User: The target is MIP18 family-like domain-containing protein.

Target sequence: MKIDLTKPEASDQLKAVQVLMLVMDPELGINIVDMGLIYDINLTDPSRIVVTMTLSSSYCPMGDSIVHGVEKTLQQQFPQRAIIIELVWDPIWTPDRISEEGKSLLERE

Starting nanobody, numbered sequentially along the chain: QVQLVESGGGLVQPGRSLRLSCAASGYTGTIKLAAWYRQAPGKQRELVASITSDGTTIYADSVKGRFTISRDNGKNTVYLQMNSLKPEDTAVYYCNVNGSKYWGQGTQVTVSS

Here is the predicted structure of the unmutated complex.
Amino acid sequence: MKIDLTKPEASDQLKAVQVLMLVMDPELGINIVDMGLIYDINLTDPSRIVVTMTLSSSYCPMGDSIVHGVEKTLQQQFPQRAIIIELVWDPIWTPDRISEEGKSLLERE
Amino acid sequence: QVQLVESGGGLVQPGRSLRLSCAASGYTGTIKLAAWYRQAPGKQRELVASITSDGTTIYADSVKGRFTISRDNGKNTVYLQMNSLKPEDTAVYYCNVNGSKYWGQGTQVTVSS
């Protein structure tokens, strides 16, 4: 996900991305931002935040926990905005979406 | 190897204070997010506090106004100041950086009269 740092909303987008690192994928044990599960965070409408995200598997009982963690974390940070989660399955998540930082975090054994 | 070492726990009476420290040795990357979690016996690990690199903080409702998370500029050290401690704060406290799967041994905090 890219953030245009020249835009006035960039500070809020960066803050949103950083606090979402609190949400961890239970399978890999790393944060969902570095795992590449967050496709977009749209703050254009000041009354809401629309998060476009996926999960590592469409059949995952832990998926509700991840989505709830995203909602709770963003609601706490942005109490005046409605948090809308758009869970998508296209494009499908693959391990190639894991960031370089995410790969480094996984190699700690 | 990156290691997280928590310290500063202990046995204290209710109303007292403790300051926890977390040292991230061997860590060469940028810490974008640091957090403290706690786990009481028979419960799941829960978030206590977090701080971003720009200083934005989040606290669990149960600790707001009593706990303060901070980090040392130029060091990979994270702190949790715990004031007005209550028996329900009894837990093993763990730090985490950047939402990694790496966890230290934690430090025990016991609050008992």

Reply: All structures and outcomes here are computed predictions, untested by experiment.

User: The first round makes S50L and Y59A in the binder's CDR2. S50 rests against target L22, and the Y59 backbone hydrogen-bonds to target Q76. Which direction does binding move?

Reply: Downward, in the prediction, so the starting design remains the current lead. The variant has no reliable placement on the target. Leucine may be too large for the space beside target L22, though either change could be responsible.

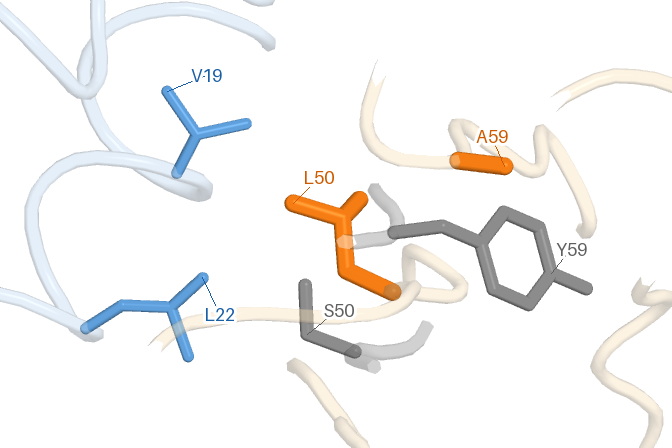
S50L and Y59A near target V19 and L22, with old side chains gray, new ones orange and target residues blue. The close-ups each come from a single predicted structure, whose polar contacts are dashed; the text goes by what most predictions agree on, which may be fewer bonds.

User: In CDR3, N98 touches target M21, and both N98 and G99 hydrogen-bond through their backbones to target N31. Would you keep or drop a variant with N98L and G99S?

Reply: Drop it; predicted binding suffers. Its position on the target is uncertain. Backbone bonds depend on loop shape, which asparagine and glycine may support better than their replacements do.

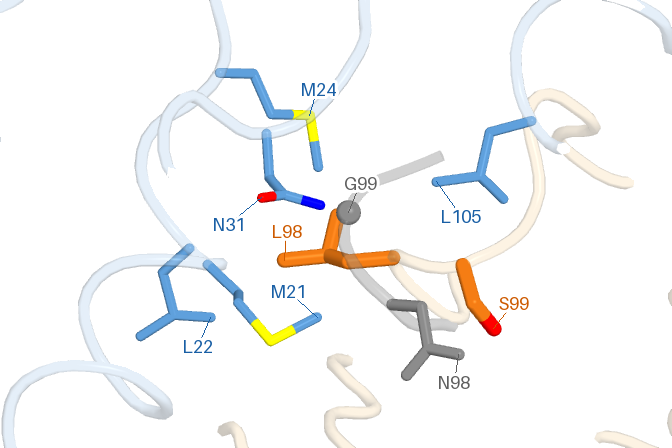
N98L and G99S overlaid on the lead's pose, near target M21 and N31.

User: In CDR2, T56 grazes target K15 and Q77, while I58 lies against target V19 and Q76. Would T56D with I58Y count as affinity-maturing?

Reply: No, the pair is predicted to erode affinity. No dependable contacts emerge. Aspartate could in principle pair with target K15, but the tyrosine ring may be too broad for the spot isoleucine fills.

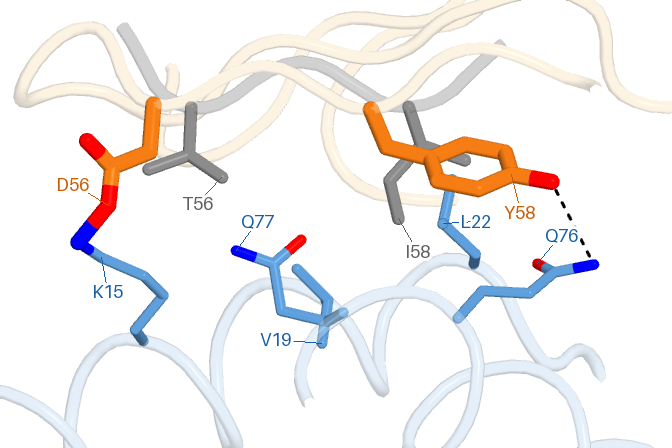
T56D and I58Y beside target K15, V19, Q76 and Q77.

User: D54N alters a CDR2 residue that skims target K15 and Q18, and I58R replaces the isoleucine on target V19 and Q76. Which way does binding go?

Reply: Predicted binding falls, and the variant finds no clear docking position. Removing a negative charge and adding a positive one may be unwelcome near target K15.

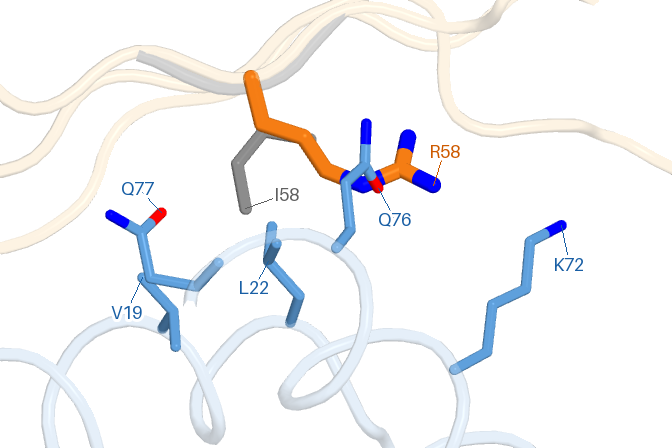
I58R superimposed on the lead's pose, near target V19, Q76 and Q77.

User: I58Q changes that same contact with target V19 and Q76, and G99I replaces the glycine bonded to the backbone of target N31. Keep or drop?

Reply: Drop it; binding is expected to weaken. The modelled arrangement is too uncertain to read. Glutamine may be too polar for target V19, and branched isoleucine may distort CDR3.

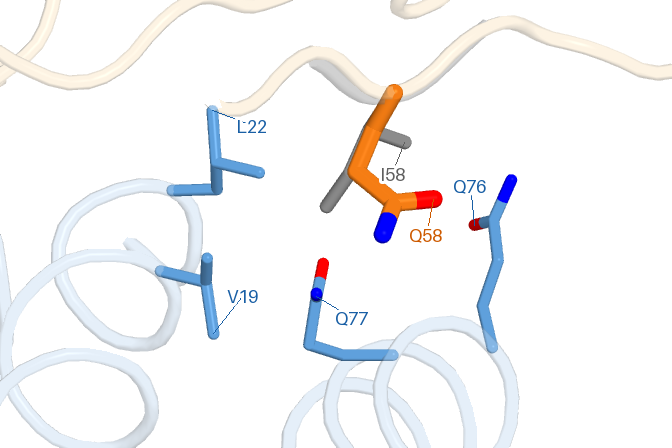
I58Q placed on the lead's pose, with target V19, L22 and Q76.

User: T56A removes a hydroxyl near target K15 and Q77, and N98W enlarges the residue meeting target M21 and N31. Does this mature affinity?

Reply: No, computed affinity declines, with no trustworthy bound structure. As with leucine earlier, a larger hydrophobic residue at binder position 98 may fit poorly, although neither is tested alone.

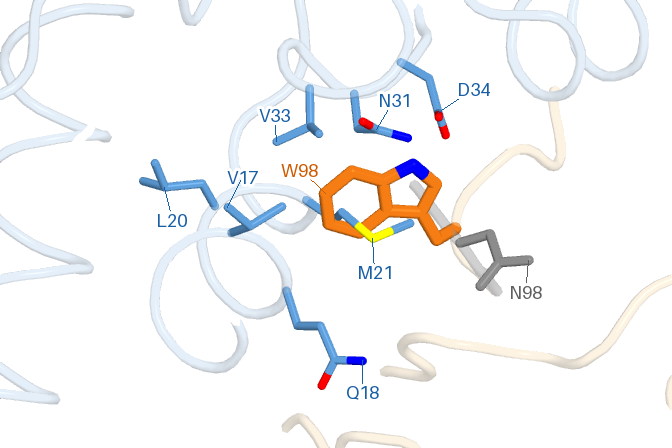
N98W overlaid on the lead's pose, among target Q18, M21, N31 and D34.

User: A34M changes a CDR1 residue with no lasting target contact. K101N changes a CDR3 lysine that leans on target G29 and shares a backbone hydrogen bond with it. Where does binding move?

Reply: Upward, by prediction, and both changes enter the current lead. Binder N101 sits against target I30 and R108, and hydrogen-bonds to R108 and the backbone of target L105. Elsewhere, binder K32 reaches target Q18 and framework Y37 meets target M24, while binder S53 loses its bond to Q18.

A short amide can both donate and accept hydrogen bonds, and it avoids placing a positive charge beside arginine, which plausibly explains the gain. M34 still makes no steady contact, but an indirect contribution cannot be excluded.

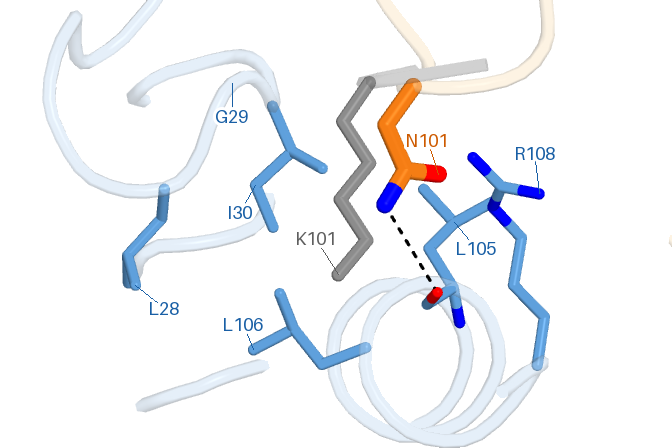
K101N with target G29, I30, L105 and R108.

User: On this lead, I58K replaces the contact with target V19 and Q76, and S100L replaces a CDR3 serine touching target L105. Would you keep it?

Reply: Drop it; predicted binding suffers badly. The variant cannot be placed with confidence. Lysine, like arginine, brings charge to a partly hydrophobic spot, and leucine may crowd target L105.

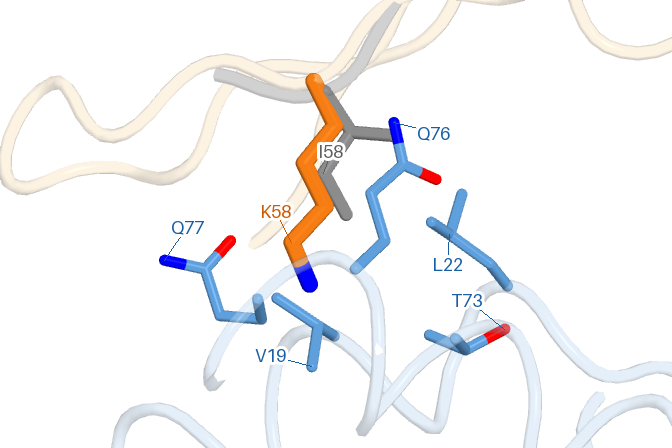
I58K superimposed on the lead's pose, near target V19, T73 and Q76.

User: Binder T56 now rests on target Q77, and I58 still covers target V19 and Q76. Would T56S with I58M be affinity-maturing?

Reply: Yes, the pair is predicted to mature affinity, and both join the current lead. S56 touches and hydrogen-bonds to target K15. M58 keeps the contacts with target V19 and Q76 and extends to Q77, and binder S53 regains its bond to target Q18.

Methionine is hydrophobic but unbranched, so it may follow these helices more closely, while serine may aim its hydroxyl more freely than threonine. Their separate shares are unknown.

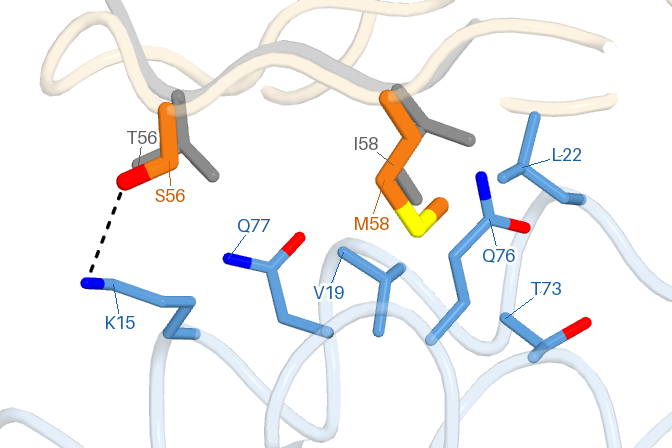
T56S and I58M beside target K15, V19, Q76 and Q77.

User: T28N alters a CDR1 residue without a steady partner, and T52Q alters a CDR2 residue lying on target Q18. Which direction does binding take?

Reply: Downward, as modelled. N28 remains unengaged, and Q52 only brushes target K15, Q18 and V19. Binder Y37 and G99 gain hydrogen bonds, but binder K32 loses its packing on target Q18 and M21, as does binder Y27 on target E101. The longer glutamine may nudge CDR1 out of place.

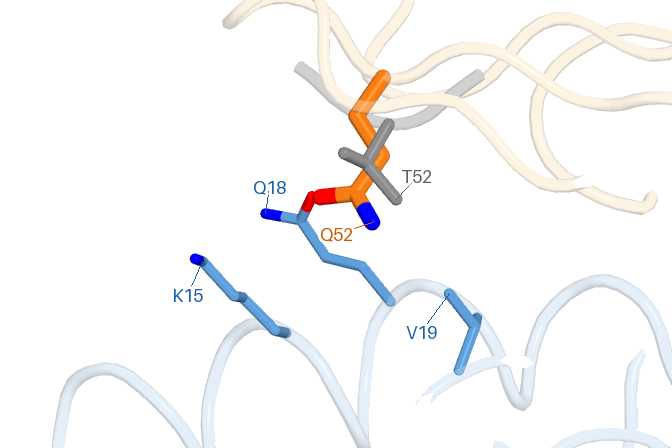
T52Q near target K15, Q18 and V19.

User: S56G removes the side chain bonded to target K15, and S100T adds a methyl group to the serine against target L105. Is this one to keep?

Reply: No, predicted binding drops sharply. G56 merely grazes target Q77. T100 still meets target L105, but binder N101 loses its contact with target I30 and its bond to L105, and binder Y37 leaves target M24. The missing hydroxyl and a shifted CDR3 could both contribute.

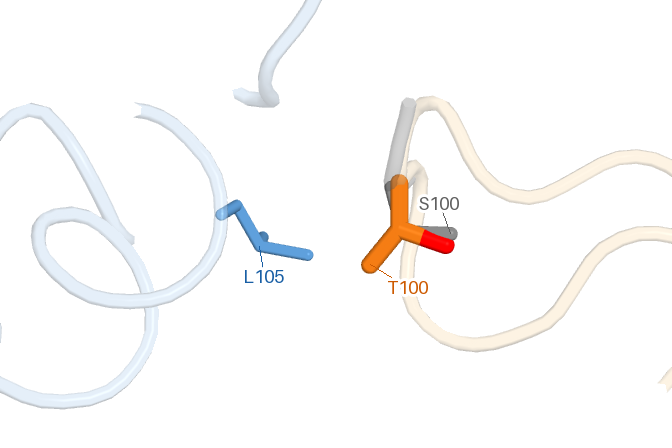
S100T beside target L105.

User: K32T shortens the CDR1 lysine spanning target Q18 and M21, and S50V replaces the serine on target L22. Do these mature affinity?

Reply: No, they are expected to erode it severely, and no convincing complex forms in the prediction. Threonine probably lacks lysine's reach, while valine, like leucine before it, may be too bulky at binder position 50.

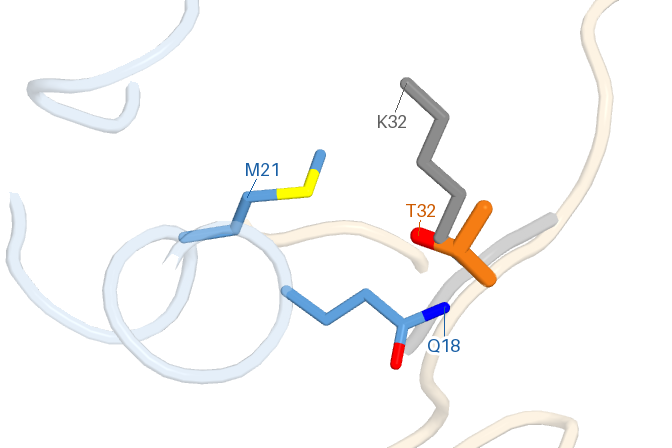
K32T with target Q18 and M21.

User: A35V enlarges a CDR1 residue just touching target L22, and G99V replaces the glycine paired with the backbone of target N31. How does binding move?

Reply: Far downward, by prediction, leaving no reliable contacts to inspect. Glycine allows backbone angles that valine resists, so a strained CDR3 is one possible cause.

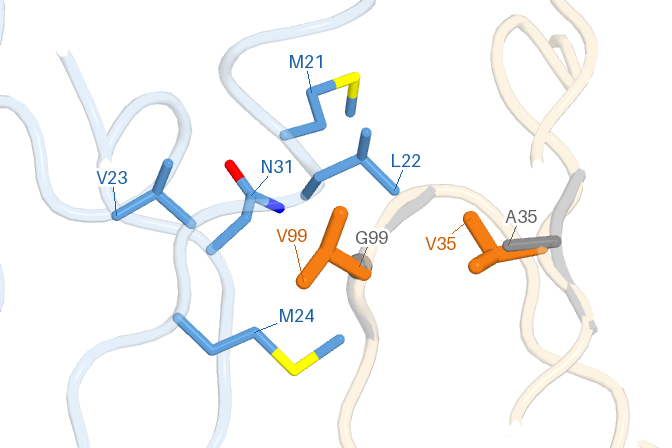
A35V and G99V placed on the lead's pose, near target M21, L22 and N31.

User: S53G changes a CDR2 serine that hydrogen-bonds to target Q18 through both side chain and backbone, and S100G changes the serine against target L105. Would you keep the variant or drop it?

Reply: Drop it; modelled binding suffers heavily. G53 has no lasting contact, and G100 only skims target G29, I30 and L105. Binder Y27 moves from target E101 to L105, and binder K32 leaves target Q18. New contacts from binder Q1 to target E109 and from binder N101 to target G29 apparently do not compensate. The two serines may help hold their loops in position.

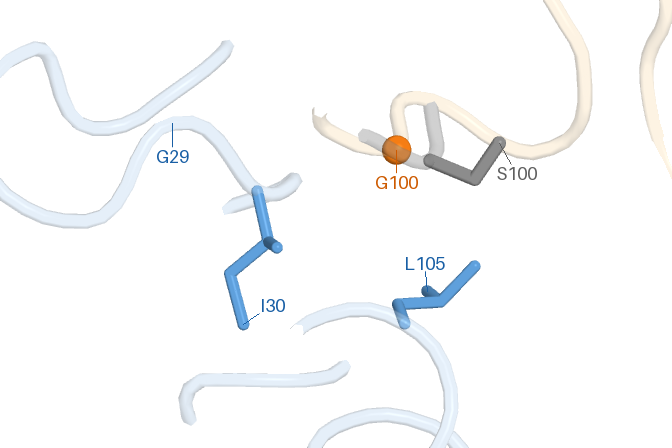
S100G near target G29, I30 and L105.

User: G99P changes the glycine bonded to target N31, and N101F replaces the asparagine engaging target I30, L105 and R108. Is this pair affinity-maturing?

Reply: No, computed affinity is much weaker, and the binder's placement is unresolved. Proline has no backbone NH to donate and phenylalanine has no side-chain amide, so both could disrupt the hydrogen bonds of CDR3.

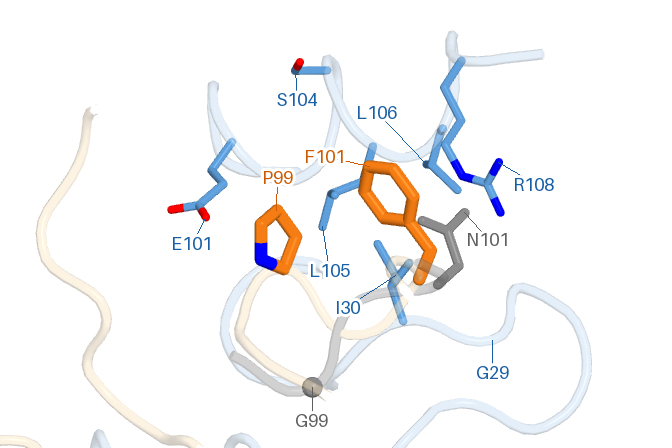
G99P and N101F overlaid on the lead's pose, near target I30, L105 and R108.

User: Y27F removes the hydroxyl from a CDR1 tyrosine that touches and hydrogen-bonds to target E101. S56M replaces the serine bonded to target K15. Which way does binding go?

Reply: Steeply downward, in the prediction. F27 leaves target E101 and only brushes target L105. M56 lies against target K15 and Q77 without a hydrogen bond. Binder N101 gains a contact with target G29, but binder K32 and S53 each lose an interaction with target Q18, and binder Y37 leaves target M24. Each removed hydroxyl had a charged partner, so either loss could explain the fall.

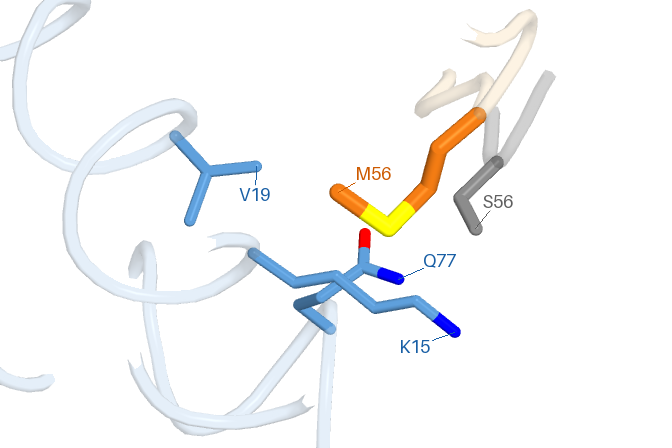
S56M beside target K15, V19 and Q77.

User: K32N replaces the lysine across target Q18 and M21, and Y59Q replaces the tyrosine whose backbone bonds to target Q76. Keep or drop?

Reply: Drop it; binding is predicted to weaken. N32 still touches target Q18 but no longer reaches target M21, while Q59 preserves the backbone bond to target Q76. The shorter side chain at binder position 32 is the likelier cause, since lysine's long hydrocarbon stem suits a methionine neighbour, though the changes are not tested apart.

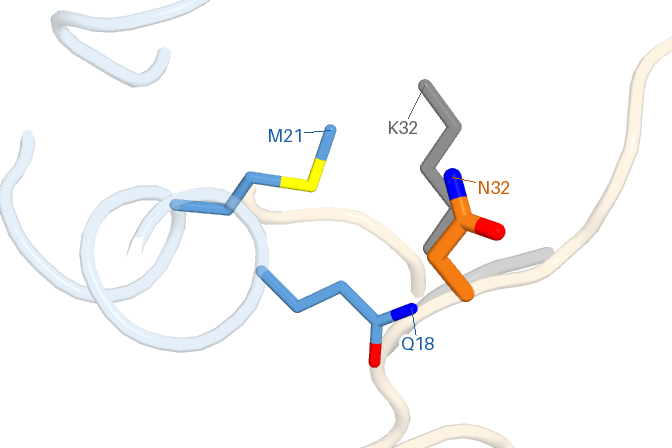
K32N with target Q18 and M21.

User: Which design ranks best overall?

Reply: The current lead, carrying A34M, T56S, I58M and K101N. Its predicted binding is far better than that of the starting design, and its modelled interface is moderately confident.

Final sequence: QVQLVESGGGLVQPGRSLRLSCAASGYTGTIKLMAWYRQAPGKQRELVASITSDGSTMYADSVKGRFTISRDNGKNTVYLQMNSLKPEDTAVYYCNVNGSNYWGQGTQVTVSS

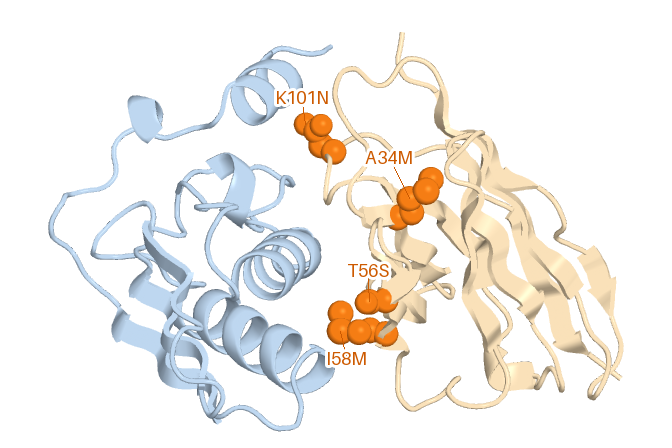
The whole final complex, with the target pale blue, the binder pale orange and the side chains that differ from the start as orange spheres.

User: What does this target want from a binder?

Reply: The predictions favor a hydrophobic centre with polar contacts around it. Target M21, L22 and M24 are covered by binder L33, the long side chain of K32, and framework Y37, L47 and W103, with small S50 and N98 alongside. At binder position 58, a flexible hydrophobic methionine suits target V19, Q76 and Q77.

Around that centre, they favor hydroxyls at binder Y27, S53 and S56, bonding to target E101, Q18 and K15 respectively. In CDR3, they favor glycine at 99 for the backbone bond to target N31, serine at 100 against target L105, and a short neutral amide at 101 beside target I30, L105 and R108.

They disfavor extra bulk at binder positions 50, 52 and 98 through 100, shorter residues at 32, charged, polar or aromatic residues at 58, and loss of those hydroxyls. Every round pairs two changes, so each preference at a single position remains an inference.